# Designing an antibody Fv against a family 2 glycosyltransferase

A surface that mixes exposed hydrocarbon, charged side chains and open backbone poses a chemical problem. Covering nonpolar groups releases water favorably, but covering polar groups carries a cost unless they find new partners. Our site is such a surface, on a glycosyltransferase family 2 protein from Gammaproteobacteria, and the sequence may represent just one domain. All structures and binding effects described here are computed, and none is an experimental observation.

Target sequence: MRCALVIPTRNAGAHLDRLLPALAAQRRQPDSILVVDSRSSDDTVERFRAFGARVEVIEPASFNHGGTRRWASQQVEADALVYLS

Starting Fv: VH: EVQLVQSGAELKKPGESLKISCKASGYSFTSYSLVWVRQMPGEGLEWMGSIFPEVSFFRYSLSFEGRVTFSVDKSTTTAYLQWSSLKVSDSAIYYCARVDYDENSYYYFVPWGQGTLVTVSS VL: DIVMTQSPSSLSASVGDRVTITCRASQSVGSYLNWYQQKPGKAPKVLIYAASTLASGIPSRFSGSGSGSHFTLTISSLQPEDFATYYCQEHVYKGRYTFGQGTKVEIK

Structure prediction before any mutation:
């Protein structure tokens, strides 16, 4: 079973100091990570790319919880999607 | 200048252990991932796995999981590839490469190390 | 797992010829497709990324096209230095990669 983790984010740089080690330490790793970034101005996007995530940058005004989740499900081939917020 | 310099050629016997290195310089080591790639004699390129230095996280291809071990030393900006017990079938050239990327999440390998020839024979 | 299949496995061509190499993916890879060139005894180097973007320093006689599951590398006028093996590579899932089996181009 392929599992994809979807992470909506904006300007999460300081949060990544805790999040990235926690993701690396999980016993069950997702097969892929899709980050949907609302145009961060800090190092959020760079750090996720360096961690091996796919990052899609969207305009903040186009973020929509239902629509963005549907769009994200179409971007990955996975048996299960896990949304982190 | 961004460079990856690999350790020298190895001549080993079956059952011996081996650890080869890939020393990175010229860039922020934790801002990019690295890969190991195998090329058996006369054959194509095989992705072995990836190294994510910021948190010492590793992904292995199914073909190599349990067969090799990756490690990384951030203080020396060096990635390692290790076997606990070599087989003749491990004879190959092993490359490291840095995974570069653009603002659209297009990823490609630049630069490559020069390769490490590993020969395992009895 | 994604399987990448190149055609042909090898070809012979003359200097000045137009050469076309294809790469087929077992599932859609979007535009997450790269081409590498490897000369004998050397490390590979990237020619094209994002299906069609020339890497820095690569001559304009190289071009890439396609999206989804069918891709083409074209050399518009083969030069003596283009004798090499060419690999496609997908990266749909970042941190995981698959190479095609390679296409060897020989100068007639």
């Amino acid at each position: 079973m392929r599992c994809a983790l979807v992470i909506p984010t904006r300007n999460a740089g300081a949060h990544l100091d805790r999040l990235l080690p926690a993701l690396a330490a999980q016993r069950r790793q997702p097969d892929s990570i899709l980050v949907v970034d609302s145009r961060s101005s800090d190092d959020t996007v760079e750090r996720f790319r360096a961690f091996g995530a796919r990052v899609e940058v969207i305009e903040p005004a186009s973020f929509n919880h239902g629509g963005t989740r549907r769009w994200a499900s179409q971007q990955v081939e996975a048996d299960a999607l896990v949304y982190l917020s | 200048e961004v460079q990856l310099v690999q350790s020298g050629a190895e001549l080993k016997k079956p059952g011996e252990s081996l650890k080869i290195s890939c020393k990175a310089s010229g860039y922020s080591f934790t801002s990019y991932s690295l890969v190991w790639v195998r090329q058996m004699p006369g054959e194509g390129l095989e992705w072995m796995g990836s190294i994510f230095p910021e948190v010492s996280f590793f992904r292995y291809s199914l073909s190599f999981e349990g067969r090799v071990t990756f490690s990384v030393d951030k203080s020396t900006t060096t990635a390692y590839l290790q076997w606990s017990s070599l087989k003749v079938s491990d004879s190959a050239i092993y490359y490291c490469a840095r995974v570069d990327y653009d603002e659209n999440s297009y990823y490609y390998f630049v630069p490559w190390g020069q390769g490490t020839l590993v020969t395992v024979s009895s | 797992d994604i399987v990448m299949t190149q055609s042909p496995s090898s070809l012979s061509a003359s200097v000045g010829d137009r050469v076309t190499i294809t790469c087929r993916a077992s599932q859609s890879v979007g535009s997450y497709l790269n081409w590498y060139q490897q000369k004998p005894g050397k490390a590979p180097k990237v020619l094209i990324y994002a299906a069609s973007t020339l890497a820095s320093g690569i001559p304009s006689r190289f071009s890439g096209s396609g999206s989804g599951s069918h891709f083409t590398l074209t050399i518009s006028s083969l030069q003596p230095e283009d004798f090499a093996t060419y690999y496609c590579q997908e990266h749909v899932y970042k941190g995981r990669y698959t190479f095609g089996q390679g296409t060897k181009v020989e100068i007639k």

Numbering runs sequentially along each chain and follows no antibody convention. Binder residues are labelled VH or VL. In the starting model, CDR-H2 lies against two target helices, CDR-H3 meets target Arg49, and VL reaches toward the strand carrying target Arg54. Each design is compared with the baseline, the best design up to that point.

## 1. VH position 52

Following VH Phe52Leu, the target is predicted to be bound far worse than by the baseline. In CDR-H2, VH Phe52 rests against target Phe51 and Gly52, where a helix ends. With leucine, no reliable bound arrangement emerges. Both side chains are hydrophobic, so the inference is that this spot needs the size or flat face of the ring.

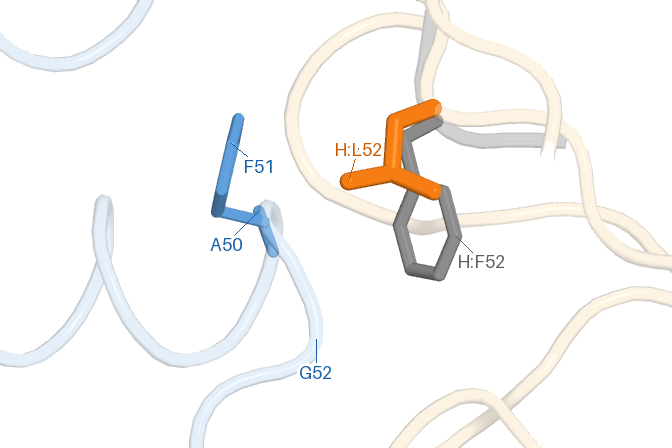
VH Phe52Leu beside target Ala50, Phe51 and Gly52, with the old side chain gray, the new one orange and the target blue. Dashes in these pictures mark polar contacts in a single prediction; the text goes by what most predictions agree on, which may be fewer bonds.

## 2. VH positions 31, 52 and 107

Against the target, VH Ser31Lys/Phe52Leu/Tyr107Leu makes for a far worse predicted binder. VH Ser31, in CDR-H1, only grazes target Glu46 and Ala50. VH Tyr107, in CDR-H3, lies along target Arg49 and hydrogen-bonds to the backbone of Arg49 and Ala53. The variant cannot be placed with confidence. Since VH Phe52Leu is damaging by itself, we learn little about its companions.

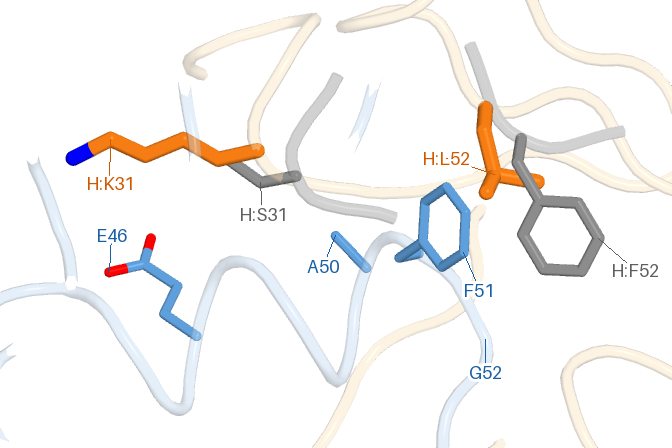
VH Phe52Leu and Ser31Lys with target Glu46, Ala50, Phe51 and Gly52.

## 3. VH position 57

The VH Phe57Val variant is predicted to bind the target about equally well, so the baseline stays. The CDR-H2 ring spans target Ala24, Gln29 and Phe51, whereas valine reaches only Ala24. Neighboring contacts shift: VL Lys94, for example, leaves target Arg54 and gains Ile33 and a backbone hydrogen bond with Asp31. Such adjustments may offset the lost ring.

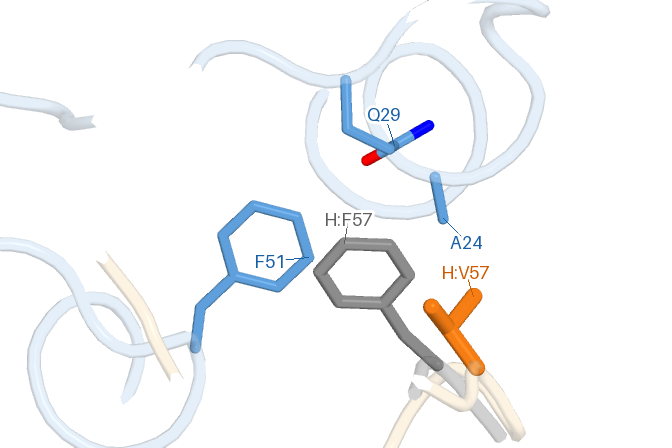
VH Phe57Val with target Ala24, Gln29 and Phe51.

## 4. VH positions 33 and 107

The VH Ser33Asp/Tyr107Arg change seems, by computation, to hurt greatly. VH Ser33 in CDR-H1 just brushes target Ala50, while VH Tyr107 covers Arg49. The variant has no dependable position on the target. An arginine beside target Arg49 and Arg54 could be repelled, and the aspartate could be buried without a partner, but we cannot separate the two effects.

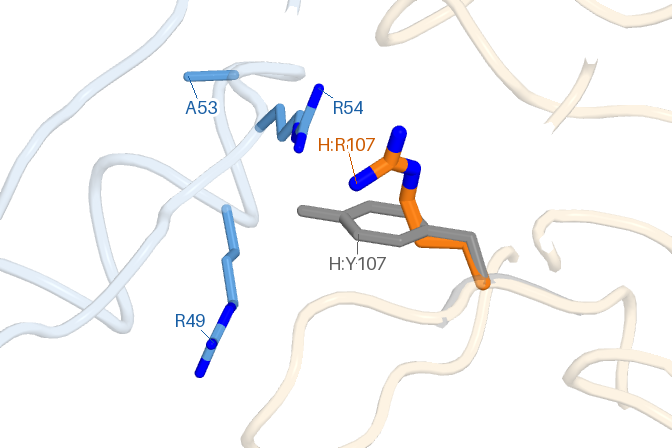
VH Tyr107Arg laid onto the baseline pose, with target Arg49, Ala53 and Arg54.

## 5. VH positions 52 and 57

Following VH Phe52Arg/Phe57Trp, predicted binding is far weaker than the baseline's. Both original rings touch target Phe51, and the model finds no convincing complex once they are replaced. A charge at VH 52 plausibly suits this nonpolar contact poorly, although the bulk of tryptophan may also contribute.

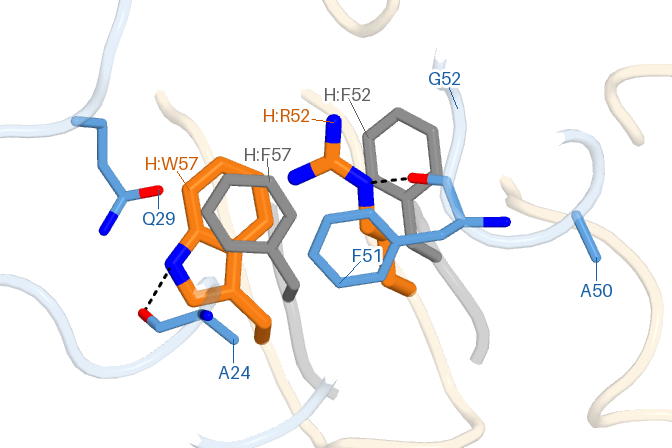
VH Phe52Arg and Phe57Trp with target Ala24, Gln29, Phe51 and Gly52.

## 6. VH positions 52 and 57

VH Phe52Ile/Phe57Ile makes for a much worse binder in the prediction. Two branched side chains replace the rings around target Phe51, and the bound arrangement becomes uncertain. Given that VH 57 accepts the similar valine, VH 52 is the likelier cause. Hydrophobicity alone appears insufficient there.

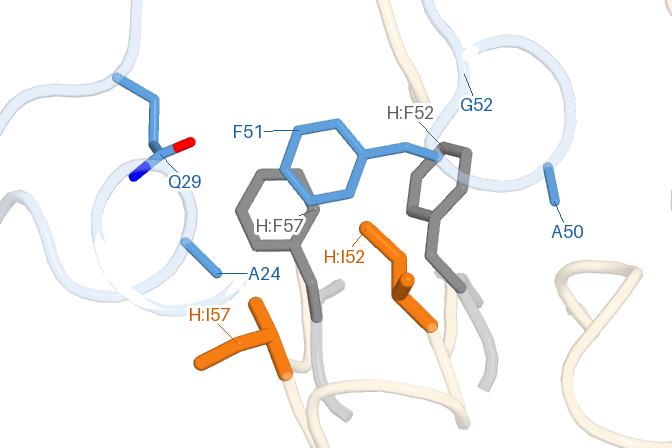
VH Phe52Ile and Phe57Ile with target Ala24, Gln29, Phe51 and Gly52.

## 7. VL position 95

The VL Gly95Asp variant is expected to bind about as well as the baseline, and is not kept. In CDR-L3, the glycine scarcely reaches target Gly52. Aspartate packs against that residue while VL Lys94 loses it, and VL Arg96 gains a hydrogen bond to the backbone of target Asp31. This looks like an even exchange.

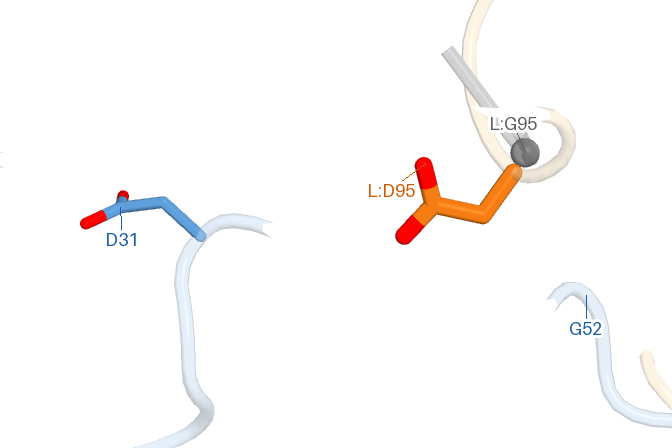
VL Gly95Asp with target Asp31 and Gly52.

## 8. VH positions 57 and 59

The VH Phe57Arg/Arg59Pro change seems to do nothing to predicted binding, and the baseline stands. Arginine at VH 57 keeps target Ala24 and Gln29 but gives up Phe51. Proline at VH 59 loses only glancing contacts with target Pro30, Asp31, Ile33 and Gly52. The surroundings shift as in design 3. VH 57 probably lies near enough to solvent to accommodate a charge.

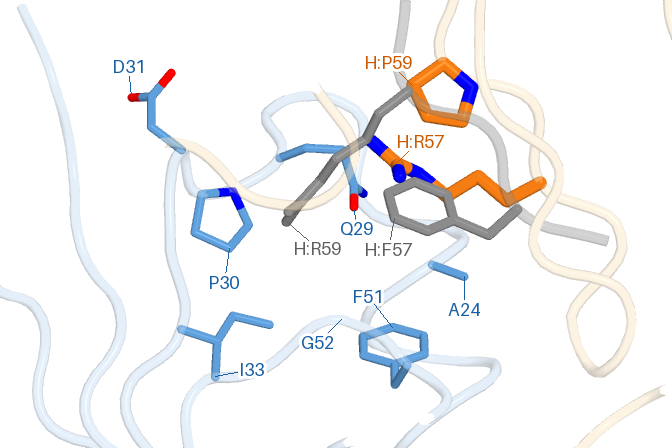
VH Phe57Arg and Arg59Pro with target Ala24, Gln29, Pro30, Asp31 and Phe51.

## 9. VH position 55

Following VH Val55Arg, the target is expected to be bound far less well. This CDR-H2 valine sits against target Leu20, Pro21, Ala24 and Phe51, a nonpolar patch formed by two helices. With arginine, no trustworthy complex is found. The likely reasons are excess length and the cost of stripping water from a charged group.

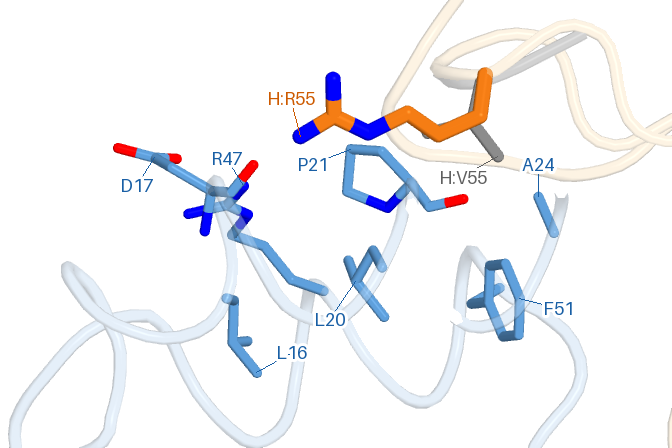
VH Val55Arg laid onto the baseline pose, with target Leu20, Pro21, Ala24, Arg47 and Phe51.

## 10. VH positions 31 and 107

VH Ser31Asp/Tyr107Pro makes for a worse predicted binder. Again the model cannot settle on a pose. Proline removes the ring that lies along target Arg49 and constrains the CDR-H3 backbone, while aspartate brings negative charge near target Glu46. Either could be responsible.

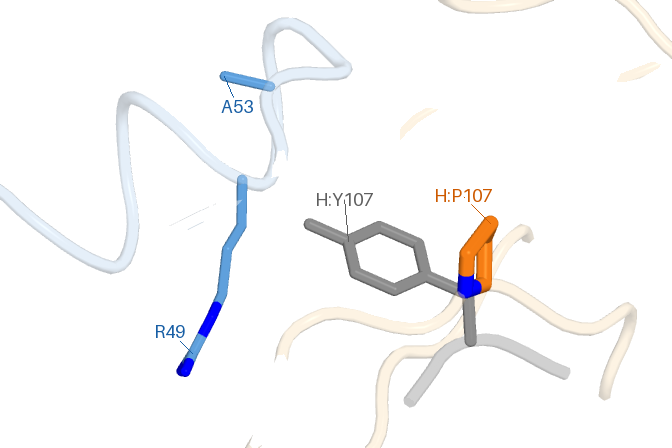
VH Tyr107Pro with target Arg49 and Ala53.

## 11. VL position 91

The VL His91Glu variant is predicted to bind the target better, and it becomes the baseline. Neither side chain at this CDR-L3 position holds a steady contact with the target in these models, so contacts do not explain the gain. Longer-range attraction to the site's arginines is one possibility.

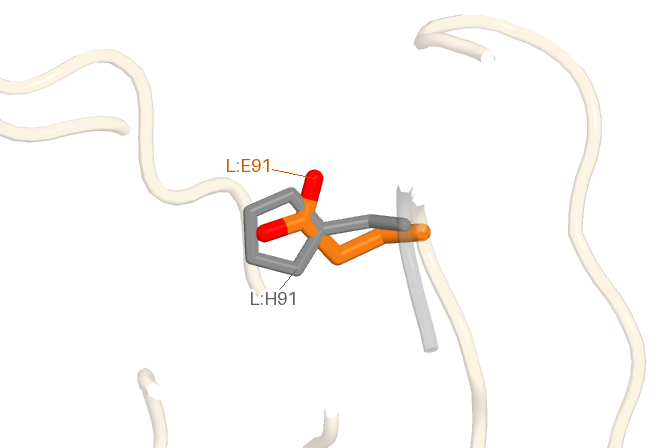
VL His91Glu, with no target residue close enough to be drawn.

## 12. VH position 55 and VL position 94

The VH Val55Ile/VL Lys94Phe change seems to help predicted binding, and both mutations carry forward. Isoleucine meets target Leu20, Pro21 and Phe51, just as valine does in the baseline. VL Lys94 lies along target Gly52, Ala53 and Arg54, whereas phenylalanine packs against Ile33, Phe51 and Gly52 and forms a backbone-to-backbone hydrogen bond with Asp31.

Elsewhere, VH Arg59 gains target Gln29, VH Ser105 gains a backbone hydrogen bond to Arg54, and VL Tyr32 loses its hydrogen bond to Arg54. Covering more nonpolar surface and removing a positive charge near Arg54 could both help, but neither mutation is tested alone.

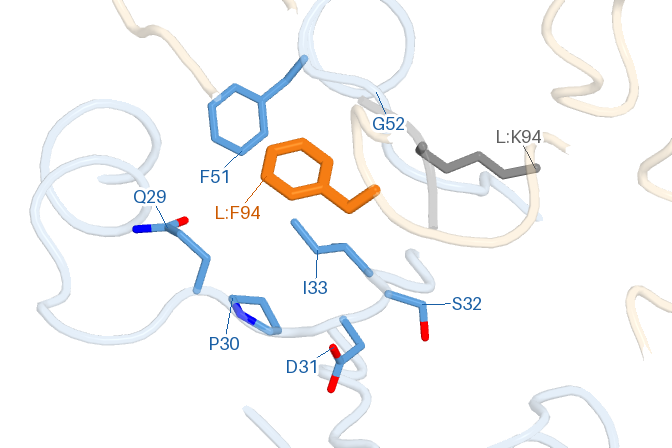
VL Lys94Phe, with the previous binder laid onto the new pose, beside target Asp31, Ile33, Phe51 and Gly52.

## 13. VH positions 54 and 105 and VL position 32

Following VH Glu54Pro/Ser105Asp and VL Tyr32Thr, modelled binding falls far below the baseline's. VH Glu54 in CDR-H2 forms a salt bridge with target Arg47. VH Ser105 in CDR-H3 hydrogen-bonds with target Arg49, Arg54 and the Val55 backbone, and VL Tyr32 in CDR-L1 packs against Arg54. The variant has no credible pose. Aspartate might seem suited to the arginines, but the two other changes obscure its effect.

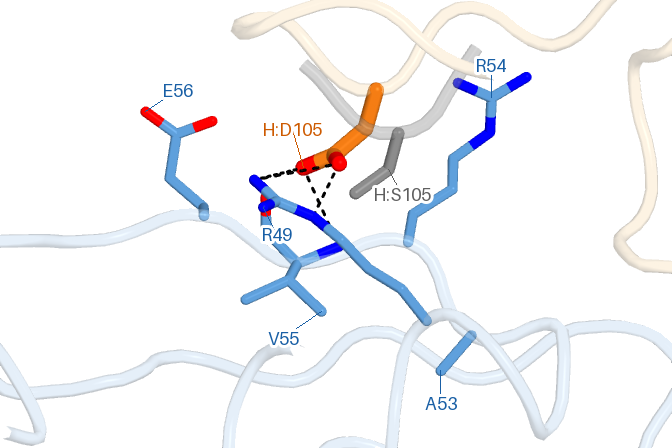
VH Ser105Asp with target Arg49, Ala53, Arg54, Val55 and Glu56.

## 14. VH position 107 and VL positions 92 and 93

VH Tyr107Phe with VL Val92Ser/Tyr93Gly makes for a better predicted binder, and all three enter the baseline. Phenylalanine loses the hydrogen bonds to the target backbone and the packing on Arg49, but stays against Gly52, Ala53 and Arg54. Together with designs 2, 4 and 10, this suggests that the ring matters more than its hydroxyl.

VL Ser92 keeps a backbone hydrogen bond to target Arg54. VL Gly93 gives up the tyrosine's hold on target Arg2 and Asp31. Meanwhile VL Ser28 gains a backbone hydrogen bond to target Arg2, VL Tyr32 bonds to the Gln75 backbone, and VL Phe94 reaches Ser32. A slimmer CDR-L3 may let VL settle closer, though the credit cannot be divided.

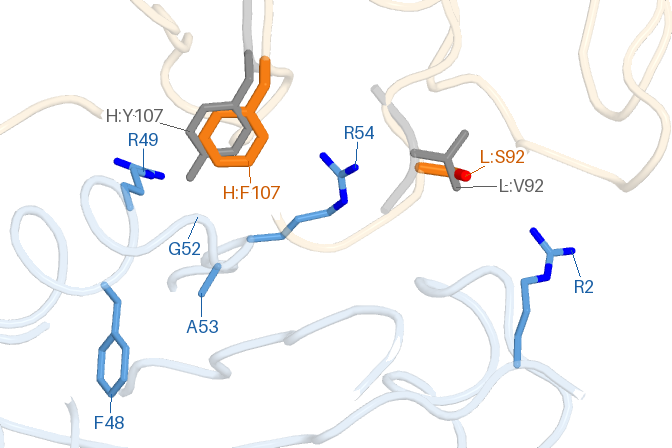
VH Tyr107Phe and VL Val92Ser with target Arg2, Arg49, Gly52, Ala53 and Arg54.

## 15. VH position 105 and VL position 95

The VH Ser105Pro/VL Gly95Met variant is predicted to bind better, and it replaces the baseline. Proline gives up serine's hydrogen bonds to target Arg49 and the Val55 backbone. It packs against Arg49, Arg54 and Val55 and retains the backbone hydrogen bond to Arg54. The methionine only skims target Phe51, where glycine has no steady contact.

VH Phe52 and Tyr101 gain target Ala50, while VH Ile55 loses Phe51, VH Phe107 loses Ala53, and VL Tyr32 loses its bond to Gln75. Proline may stiffen CDR-H3 in a suitable shape, but its contribution is not isolated.

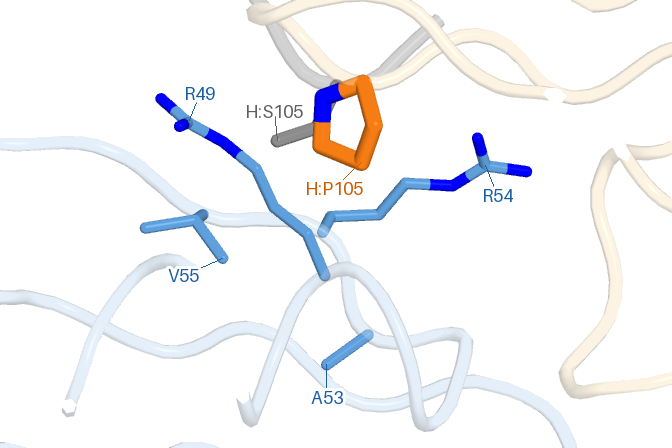
VH Ser105Pro with target Arg49, Ala53, Arg54 and Val55.

## 16. VH position 59 and VL positions 27 and 91

The VH Arg59Thr and VL Gln27Asn/Glu91Lys change seems to hurt predicted binding severely, and the baseline stays. Threonine loses target Gln29, and the shorter asparagine in CDR-L1 loses packing and a hydrogen bond with target Arg2. In this baseline, VL Glu91 holds target Arg54 through a salt bridge and a backbone hydrogen bond. Lysine makes neither and merely brushes Gly52.

VH Pro105 also loses much of its contact, and new hydrogen bonds from VH Ser33 and VL Ser92 evidently do not compensate. Charge reversal beside target Arg54 is a plausible cause, although all three mutations remove contacts.

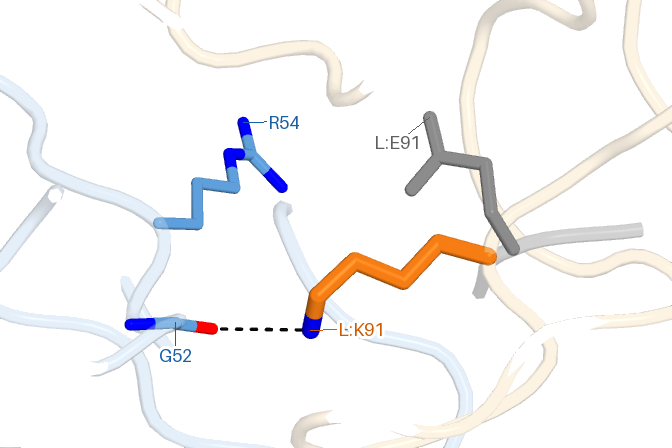
VL Glu91Lys with target Gly52 and Arg54.

## What the predictions favor at this site

Design 15 is the best overall, with a confidently modelled interface and far better predicted binding than the start. It carries VH Val55Ile/Ser105Pro/Tyr107Phe and VL His91Glu/Val92Ser/Tyr93Gly/Lys94Phe/Gly95Met.

Final Fv: VH: EVQLVQSGAELKKPGESLKISCKASGYSFTSYSLVWVRQMPGEGLEWMGSIFPEISFFRYSLSFEGRVTFSVDKSTTTAYLQWSSLKVSDSAIYYCARVDYDENPYFYFVPWGQGTLVTVSS VL: DIVMTQSPSSLSASVGDRVTITCRASQSVGSYLNWYQQKPGKAPKVLIYAASTLASGIPSRFSGSGSGSHFTLTISSLQPEDFATYYCQEESGFMRYTFGQGTKVEIK

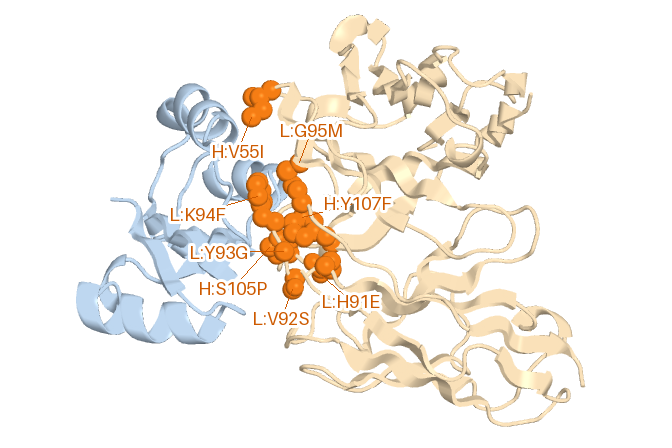
The whole final complex, with the target pale blue, the binder pale orange and side chains that differ from the start as orange spheres.

The predictions favor aromatic rings around target Phe51 and Gly52. The evidence is strongest for phenylalanine at VH 52, while support for rings at VH 107 and VL 94 comes from combined mutations. Target Leu20 and Pro21 call for a compact hydrophobe, valine or isoleucine, at VH 55. Proline fits at VH 105, against target Arg49, Arg54 and Val55.

Around this core, the models favor polar partners for the target's arginines: VH Glu54 for Arg47, VL Glu91 for Arg54, and VL Gln27 and Ser28 for Arg2. VH Glu54 also lies near target Asp17, so its setting is not wholly attractive. VH 57 and VL 95 tolerate varied side chains, and small residues are accepted at VL 92 and 93.

The predictions argue most clearly against replacing the VH 52 ring or putting arginine at VH 55. With less certainty, they also discourage nonaromatic residues at VH 107 and positive charge facing target Arg54.